A minibinder for the gamma subunit of 2-oxoacid:ferredoxin oxidoreductase

The starting design is a 63-residue minibinder that lays its second strand alongside a strand of its target, 2-oxoacid:ferredoxin oxidoreductase subunit gamma from an Oscillospiraceae bacterium. Every structure here, and every gain, loss or tie in binding, is a computational estimate rather than a measurement.

Target sequence: MAVNHQITIAGFGGQGIQFTGKFLIYAGMKAGYEVSCIPSYGPEMRGGTSACFVVVSDDKIGSPIFSDPSILIAMNGPSFDKYEMTTASGGYTFVDSSLVERKSTREDVTTVYVPATRVAKENGISSLANMVMVGKILKETGIFTYELMEEVMPKLVSAKRPQMIETNLKAIRLGMEL

Starting design: MKYRAMLFENDDFFLAYASKDPDAILFTDKDLEKLEAKNPELAKLVREAIKEGKMGKVIEVED

Folding the sequences together gives this model.
Amino acid sequence: MAVNHQITIAGFGGQGIQFTGKFLIYAGMKAGYEVSCIPSYGPEMRGGTSACFVVVSDDKIGSPIFSDPSILIAMNGPSFDKYEMTTASGGYTFVDSSLVERKSTREDVTTVYVPATRVAKENGISSLANMVMVGKILKETGIFTYELMEEVMPKLVSAKRPQMIETNLKAIRLGMEL
Amino acid sequence: MKYRAMLFENDDFFLAYASKDPDAILFTDKDLEKLEAKNPELAKLVREAIKEGKMGKVIEVED
Repeated sequence: MAVNHQITIAGFGGQGIQFTGKFLIYAGMKAGYEVSCIPSYGPEMRGGTSACFVVVSDDKIGSPIFSDPSILIAMNGPSFDKYEMTTASGGYTFVDSSLVERKSTREDVTTVYVPATRVAKENGISSLANMVMVGKILKETGIFTYELMEEVMPKLVSAKRPQMIETNLKAIRLGMEL
Repeated sequence: MKYRAMLFENDDFFLAYASKDPDAILFTDKDLEKLEAKNPELAKLVREAIKEGKMGKVIEVED
């Protein structure tokens, strides 16, 4: 089984970028993969974008540092503008079409337009567009199963707020249905 | 299962590198050089954490 996903997740602060990266790492470890997550920091965050850079691999990670993600997740226009051209040929770019009207000119990349913010808002979970996006990514790529999401979520959500486990899982399911 | 891992989190970010190999060298010199080229401020934080012995702990992930 040859699994090697290099994932860039980018958006504004407050869009759950770091939580999404953390979630993918814990899912990767639960599934038995080698994993890394490197955050944006300092000058990389100028201009208001936040990002994290995730590797999930069935073999030793050659480098946790990459510039050509196989999967890009762009949560807003500035992130799409900044990272669109970085997606490796044959890769995926997922972009929140609720916030971005521009279409990609990349013919060598599968670009998936996901109304994640609109769907989250319509379903009363406005803060979880990131997890709606995760759901669509599971559907399109098969990187992880929904059952793995159920196993991991309790480890990352506060035990004092157990309703947030189901709320996050609902967001993932909504994304999988898009 | 057991992971040899670096996990570093504060209010602003989450950094992780985890391997099932109990002898893994997380963030080799080559990794740190690449990180420094991309993000010298983050590379400094990672180097300081390694120097302070905050790296390479073992964590258990339930099956």

The binder's Ala16 and Ala18 form backbone hydrogen bonds with the target's Cys37 and Val35. On one side of this pairing, the binder's outer strands reach the target helix bearing Lys22 and Met29. On the other, its helices meet the target loops around Tyr41 and Pro64. Each variant is built on and compared with the current lead, initially this design.

1. The variant has aspartate in place of Lys38, a residue of the binder's first helix that rests against target Phe53. The predicted verdict on binding is no real change. Asp38 only grazes target Ile65, and binder Glu41 loses contact with target Pro43. The Phe53 contact seems to count for little in this design, and the current lead stays.

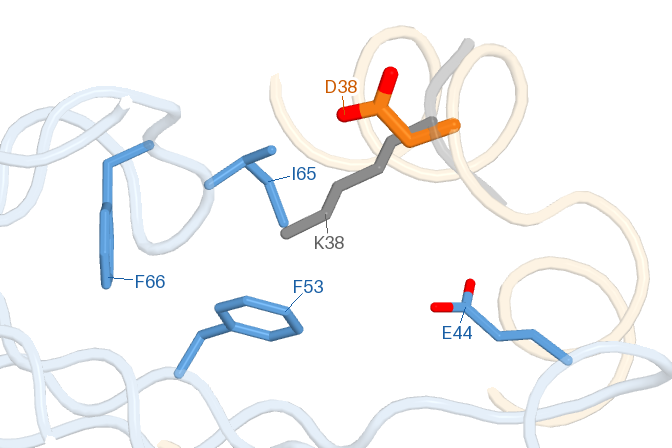
Aspartate in place of Lys38 near target Glu44, Phe53 and Ile65, with the old side chain gray, the new one orange and target residues blue. Only one of the repeated predictions is pictured each time, with dashes for its possible hydrogen bonds; the text follows the consensus of the predictions, so the two can differ.

2. Alanine goes in place of Phe14, whose ring extends from the binder's second strand to target Lys22, Ile25 and Cys37. With this mutation, predicted affinity falls sharply. The complex can no longer be modeled with confidence. The ring probably anchors the binder between the target's helix and strand, a space that a methyl group cannot fill.

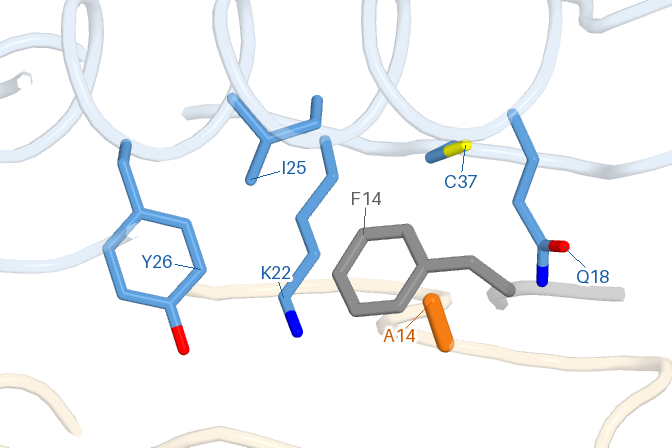
Alanine in place of Phe14, with target Lys22, Ile25 and Cys37.

3. The mutation is isoleucine in place of Asp31, which lies in the binder's first helix against target Pro64. When it is modeled, the complex is stabilized. Ile31 keeps that contact, although binder Phe27 loses its own with Pro64 and binder Glu62 loses a salt bridge to target Lys155. A hydrocarbon side chain probably suits the nonpolar proline ring better than a carboxylate, which is costly to shield from water. This variant becomes the current lead.

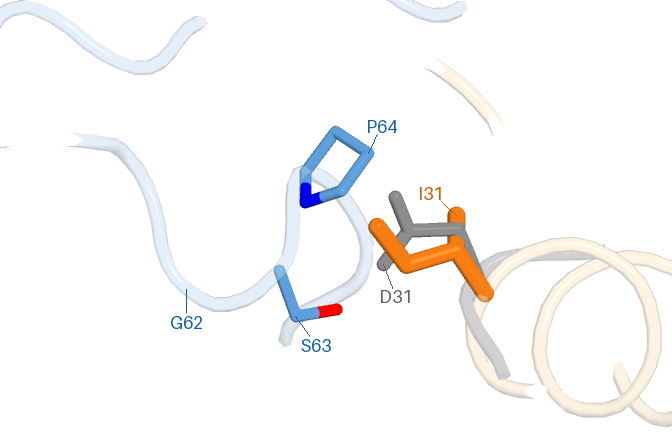
Isoleucine in place of Asp31, with target Gly62, Ser63 and Pro64.

4. This variant carries tryptophan in place of Tyr17, a second-strand residue that touches target Ser36, Ile61 and Pro64 and hydrogen-bonds to the Ile61 backbone. Its complex is predicted to be tighter than the current lead's. Trp17 touches the same residues without the hydrogen bond. Binder Ala18 and Ile59 are now seen against target Met29, and Ile31 reaches target Ser63. The broader ring may cover enough surface to outweigh the lost bond. Trp17 is carried forward alongside Ile31.

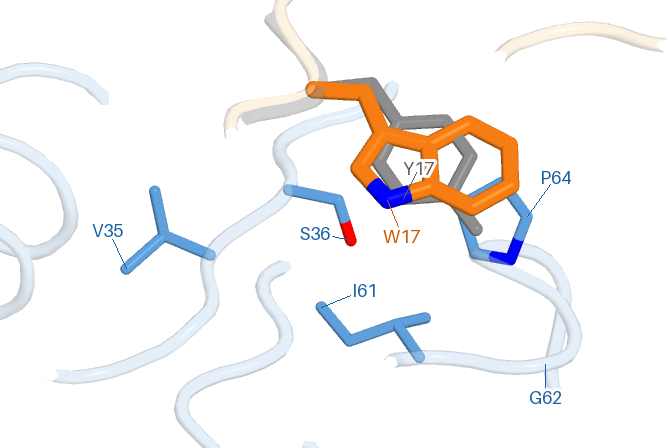
Tryptophan in place of Tyr17, with target Ser36, Ile61 and Pro64.

5. Next comes glycine in place of Phe13, whose ring lies on target Pro39 and Tyr41. The computed verdict is weaker binding. Gly13 merely brushes target Gln18 and Pro39, while binder Asp12 comes against Tyr41. Aspartate is probably a poor stand-in for a ring on this surface, and glycine may also loosen the strand. Phe13 stays.

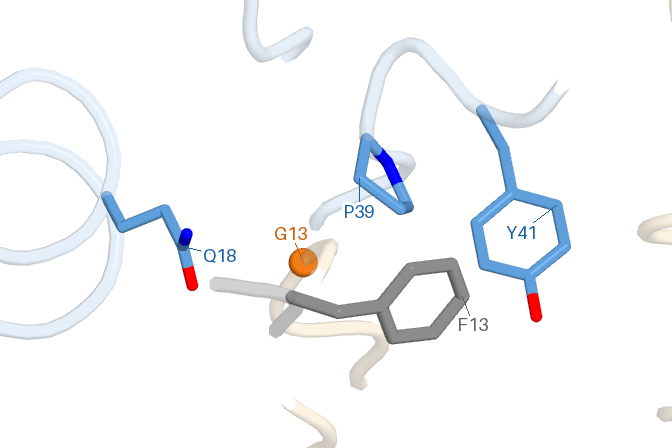
Glycine in place of Phe13, with target Gln18, Pro39 and Tyr41.

6. The variant puts alanine in place of Ile31, which covers target Ser63 and Pro64. With alanine introduced, predicted affinity falls. Ala31 hardly reaches target Gly62 and Pro64, and added contacts from binder Trp17 to target Gly62 and from binder Lys34 to target Ile65 do not compensate. Position 31 apparently needs bulk as well as nonpolar character, and isoleucine is retained.

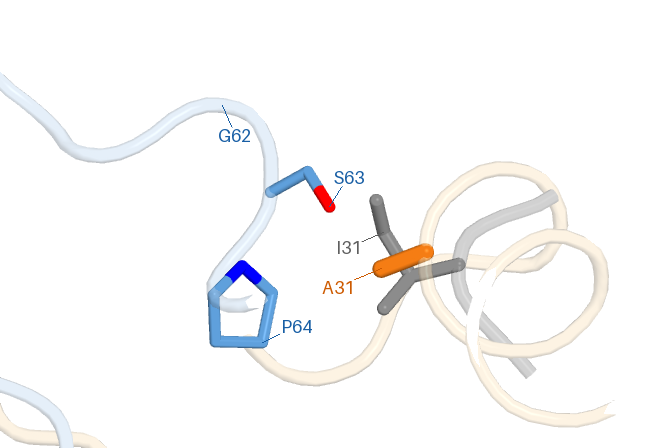
Alanine in place of Ile31, with target Gly62, Ser63 and Pro64.

7. This variant combines arginine in place of Trp17, phenylalanine in place of Lys38 and proline in place of Glu62. In the current lead, Trp17 touches target Ser36, Ile61 and Pro64, Lys38 forms a salt bridge with target Glu44, and the Glu62 backbone hydrogen-bonds to target Lys30. When the set is modeled, the complex is strongly destabilized. Arg17 still meets Ser36 and Pro64 but holds Ile61 only by a backbone hydrogen bond. Phe38 trades the salt bridge for contact with target Phe53 and Ile65, and Pro62 keeps the Lys30 bond. Binder Phe27, Ile31 and Leu35 all lose contacts. Losing the tryptophan ring is a plausible cause, but no mutation is isolated, and the set is dropped.

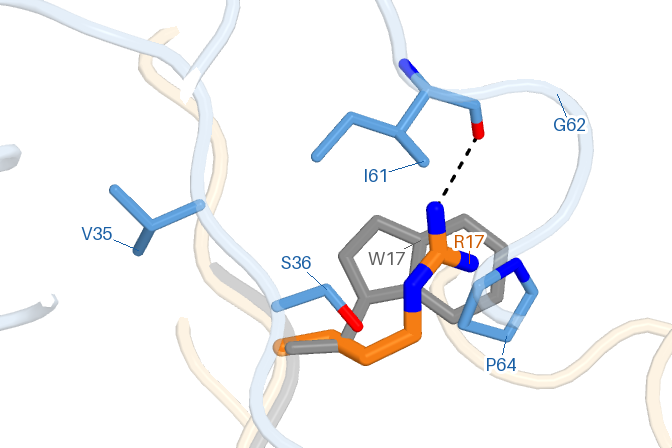
Arginine in place of Trp17, with target Ser36, Ile61 and Pro64.

8. Tyrosine goes in place of Lys34, a first-helix residue that hydrogen-bonds to target Ser63. The resulting complex is likely looser than the current lead's. Tyr34 leans on target Ile65, but the Ser63 bond disappears, as do the links from binder Lys38 and Asn39 to target Glu44. The ring may nudge the helix away from its polar partners. Lys34 stays.

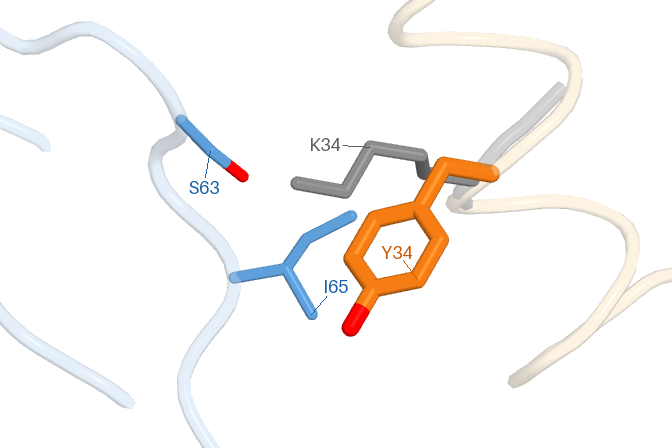
Tyrosine in place of Lys34, with target Ser63 and Ile65.

9. The mutation is tryptophan in place of Glu9, which forms a salt bridge from the binder's first strand to target Lys22. The verdict is a predicted loss of affinity. Trp9 finds no stable partner, and binder Ile59 loses contact with target Met29. A charge pair seems to have been given up for nothing, so glutamate is kept.

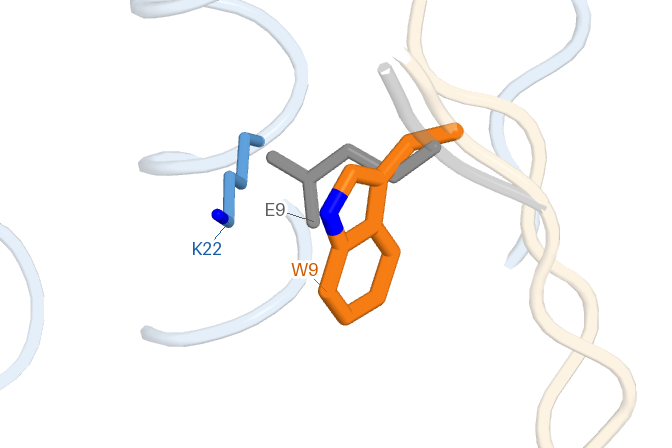
Tryptophan in place of Glu9, with target Lys22.

10. Here the binder has arginine in place of Asn39, a loop residue that hydrogen-bonds to target Glu44 and the backbone of target Tyr41. With arginine introduced, computed affinity drops. Arg39 forms a salt bridge with Glu44 and touches target Phe53, but the Tyr41 bond and binder Lys38's salt bridge are lost. Arginine may simply displace the lysine while sacrificing a bond that the short amide is well placed to make. Asn39 remains.

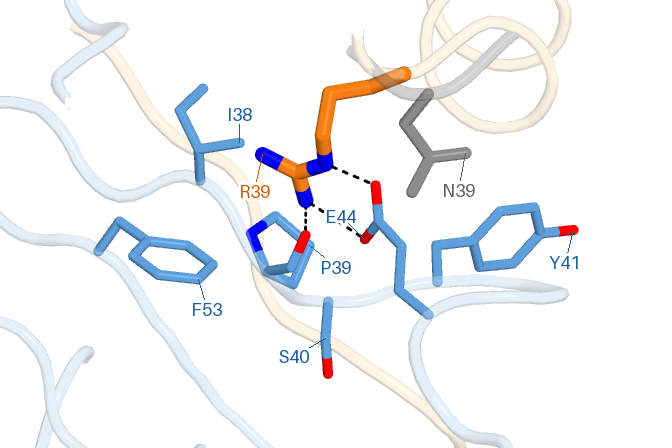
Arginine in place of Asn39, with target Tyr41, Glu44 and Phe53.

11. The variant has threonine in place of Ala18, which pairs with the backbone of target Val35 and touches target Met29. When this is modeled, the complex is greatly destabilized. Thr18 keeps the pairing and adds a hydrogen bond to the Val35 backbone, yet it loses Met29. Binder Ile59 and Val61 lose contact with target Met29 and Lys30 respectively, and Lys38 loses its salt bridge. The branched side chain probably wedges the binder's sheet away from the target helix. Alanine stays.

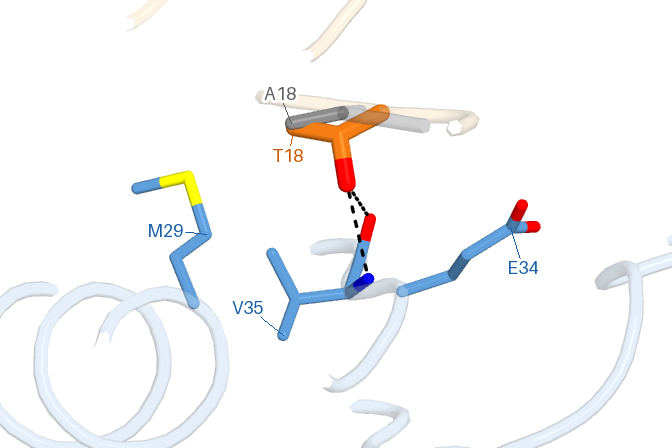
Threonine in place of Ala18, with target Met29, Glu34 and Val35.

12. The mutations are lysine in place of Arg4, aspartate in place of Thr28 and proline in place of Glu62. Arg4 and Thr28 have no lasting target contact, while Glu62 hydrogen-bonds through its backbone to target Lys30. The complex bearing all three is likely tighter than the current lead's. Lys4 and Asp28 also lack steady partners and Pro62 keeps the backbone bond, so contacts do not explain the gain. Proline might stiffen the binder's tail, but no single mutation can be credited. All three pass into the current lead.

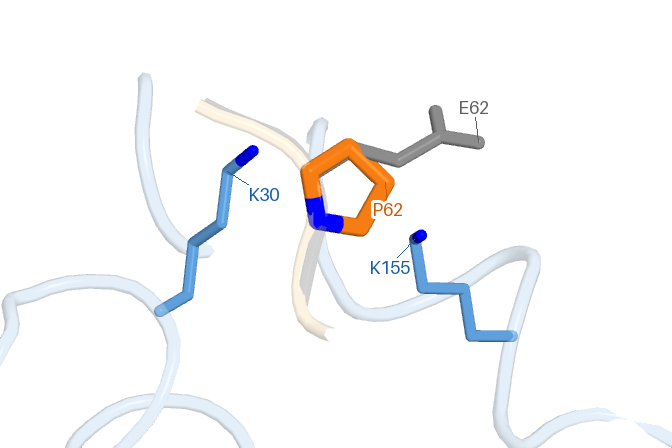
Proline in place of Glu62, with target Lys30 and Lys155.

13. This variant has leucine in place of Tyr3, leucine in place of Ile31 and arginine in place of Lys38. Tyr3 touches target Met29 and Tyr33 and hydrogen-bonds to their backbones, Ile31 covers target Ser63 and Pro64, and Lys38 meets target Glu44 and Phe53. The predicted verdict is much weaker binding. Leu3 retains only nonpolar contact with Met29, Leu31 shifts to Pro64 and target Ile65, and Arg38 keeps Phe53 without the Glu44 salt bridge. Binder Met1 and Lys20 also stop resting on target Gly32. Losing the tyrosine hydroxyl may release this edge, though the causes cannot be separated. None is kept.

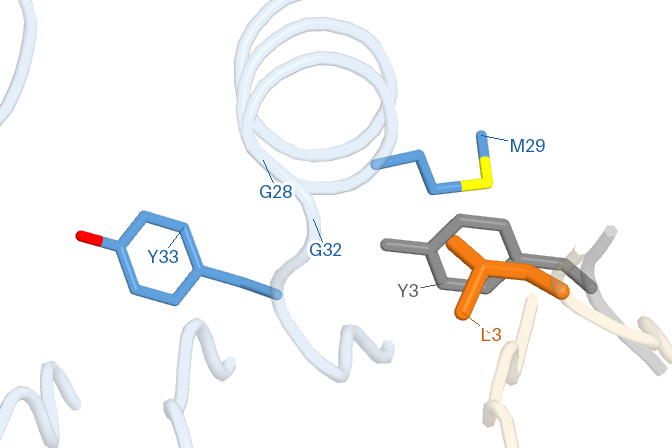
Leucine in place of Tyr3, with target Met29, Gly32 and Tyr33.

14. The variant combines glycine in place of Phe13, tryptophan in place of Phe14 and glutamate in place of Lys34. Phe13 lies on target Pro39 and Tyr41, Phe14 meets target Lys22, Ile25 and Cys37, and Lys34 now only skims target Ser63 and Ile65. With these introduced, predicted affinity falls steeply. Gly13 again leaves Tyr41 to binder Asp12, Trp14 exchanges Cys37 for target Tyr26, and Glu34 hydrogen-bonds to Ser63 and touches Ile65. Glycine was unfavorable alone in an earlier lead and probably contributes, but the shares are unclear. The current lead stands.

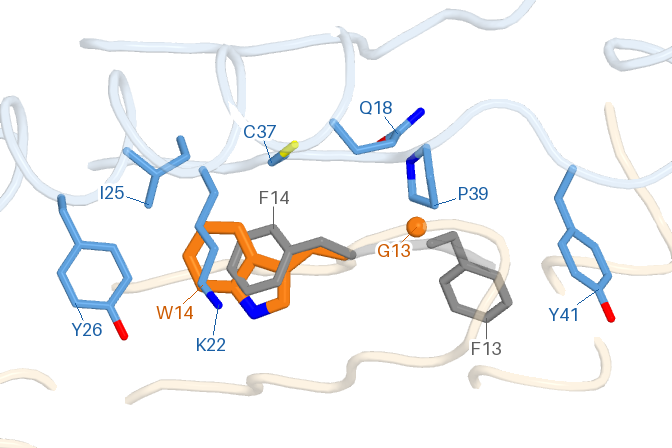
Tryptophan in place of Phe14 and glycine in place of Phe13, with target Lys22, Ile25, Tyr26, Pro39 and Tyr41.

15. The only mutation is tryptophan in place of Phe14, the ring against target Lys22, Ile25 and Cys37. When it is modeled, the complex is strongly destabilized. Trp14 touches the same residues and binder Lys38 gains a hydrogen bond to the backbone of target Phe66. However, binder Met1, Asn39 and Ile59 lose links to target Lys30, Glu44 and Met29 respectively. Since alanine also fares badly, the site seems sized for phenylalanine, with a larger ring shifting the whole binder. This mutation could account for much of the loss in variant 14, and it is not kept.

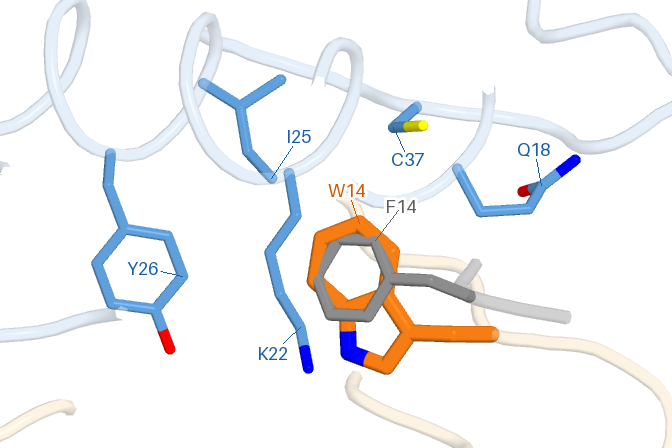
Tryptophan in place of Phe14, with target Lys22, Ile25 and Cys37.

The best design overall is variant 12, which carries Lys4, Trp17, Asp28, Ile31 and Pro62. Its interface is modeled with confidence, and it is predicted to bind far better than the starting design.

Final design: MKYKAMLFENDDFFLAWASKDPDAILFDDKILEKLEAKNPELAKLVREAIKEGKMGKVIEVPD

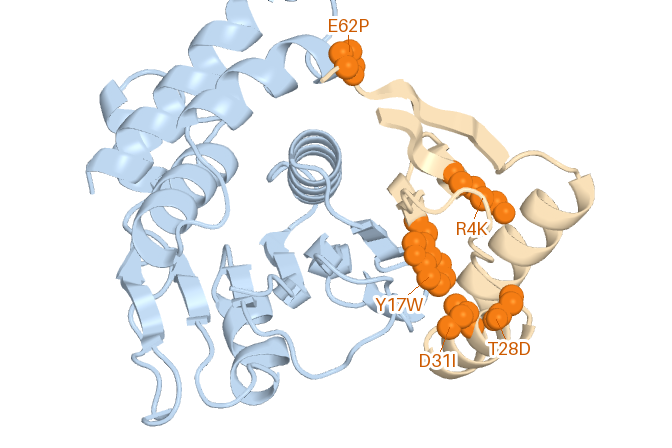
The whole final complex, with the target pale blue, the binder pale orange and the side chains that differ from the start as orange spheres.

Against this target, the predictions favor a strand paired with target Val35 and Cys37 and lined with side chains of closely matched size. They favor phenylalanine at binder position 14 against target Ile25, another ring at 13 over target Pro39 and Tyr41, and a small alanine at 18 beside target Met29. Around target Pro64, they prefer tryptophan at 17 and a sizable nonpolar residue such as isoleucine at 31.

At the rim, they favor keeping binder Glu9 opposite target Lys22, Asn39 bonded to target Tyr41 and Glu44, and Lys34 over tyrosine. Support for Tyr3, and for the combination of Lys4, Asp28 and Pro62, comes only from grouped mutations. The changes to avoid are shrinking the side chains at 13, 14 or 31, enlarging those at 14 or 18, and trading a well-placed polar contact for bulk.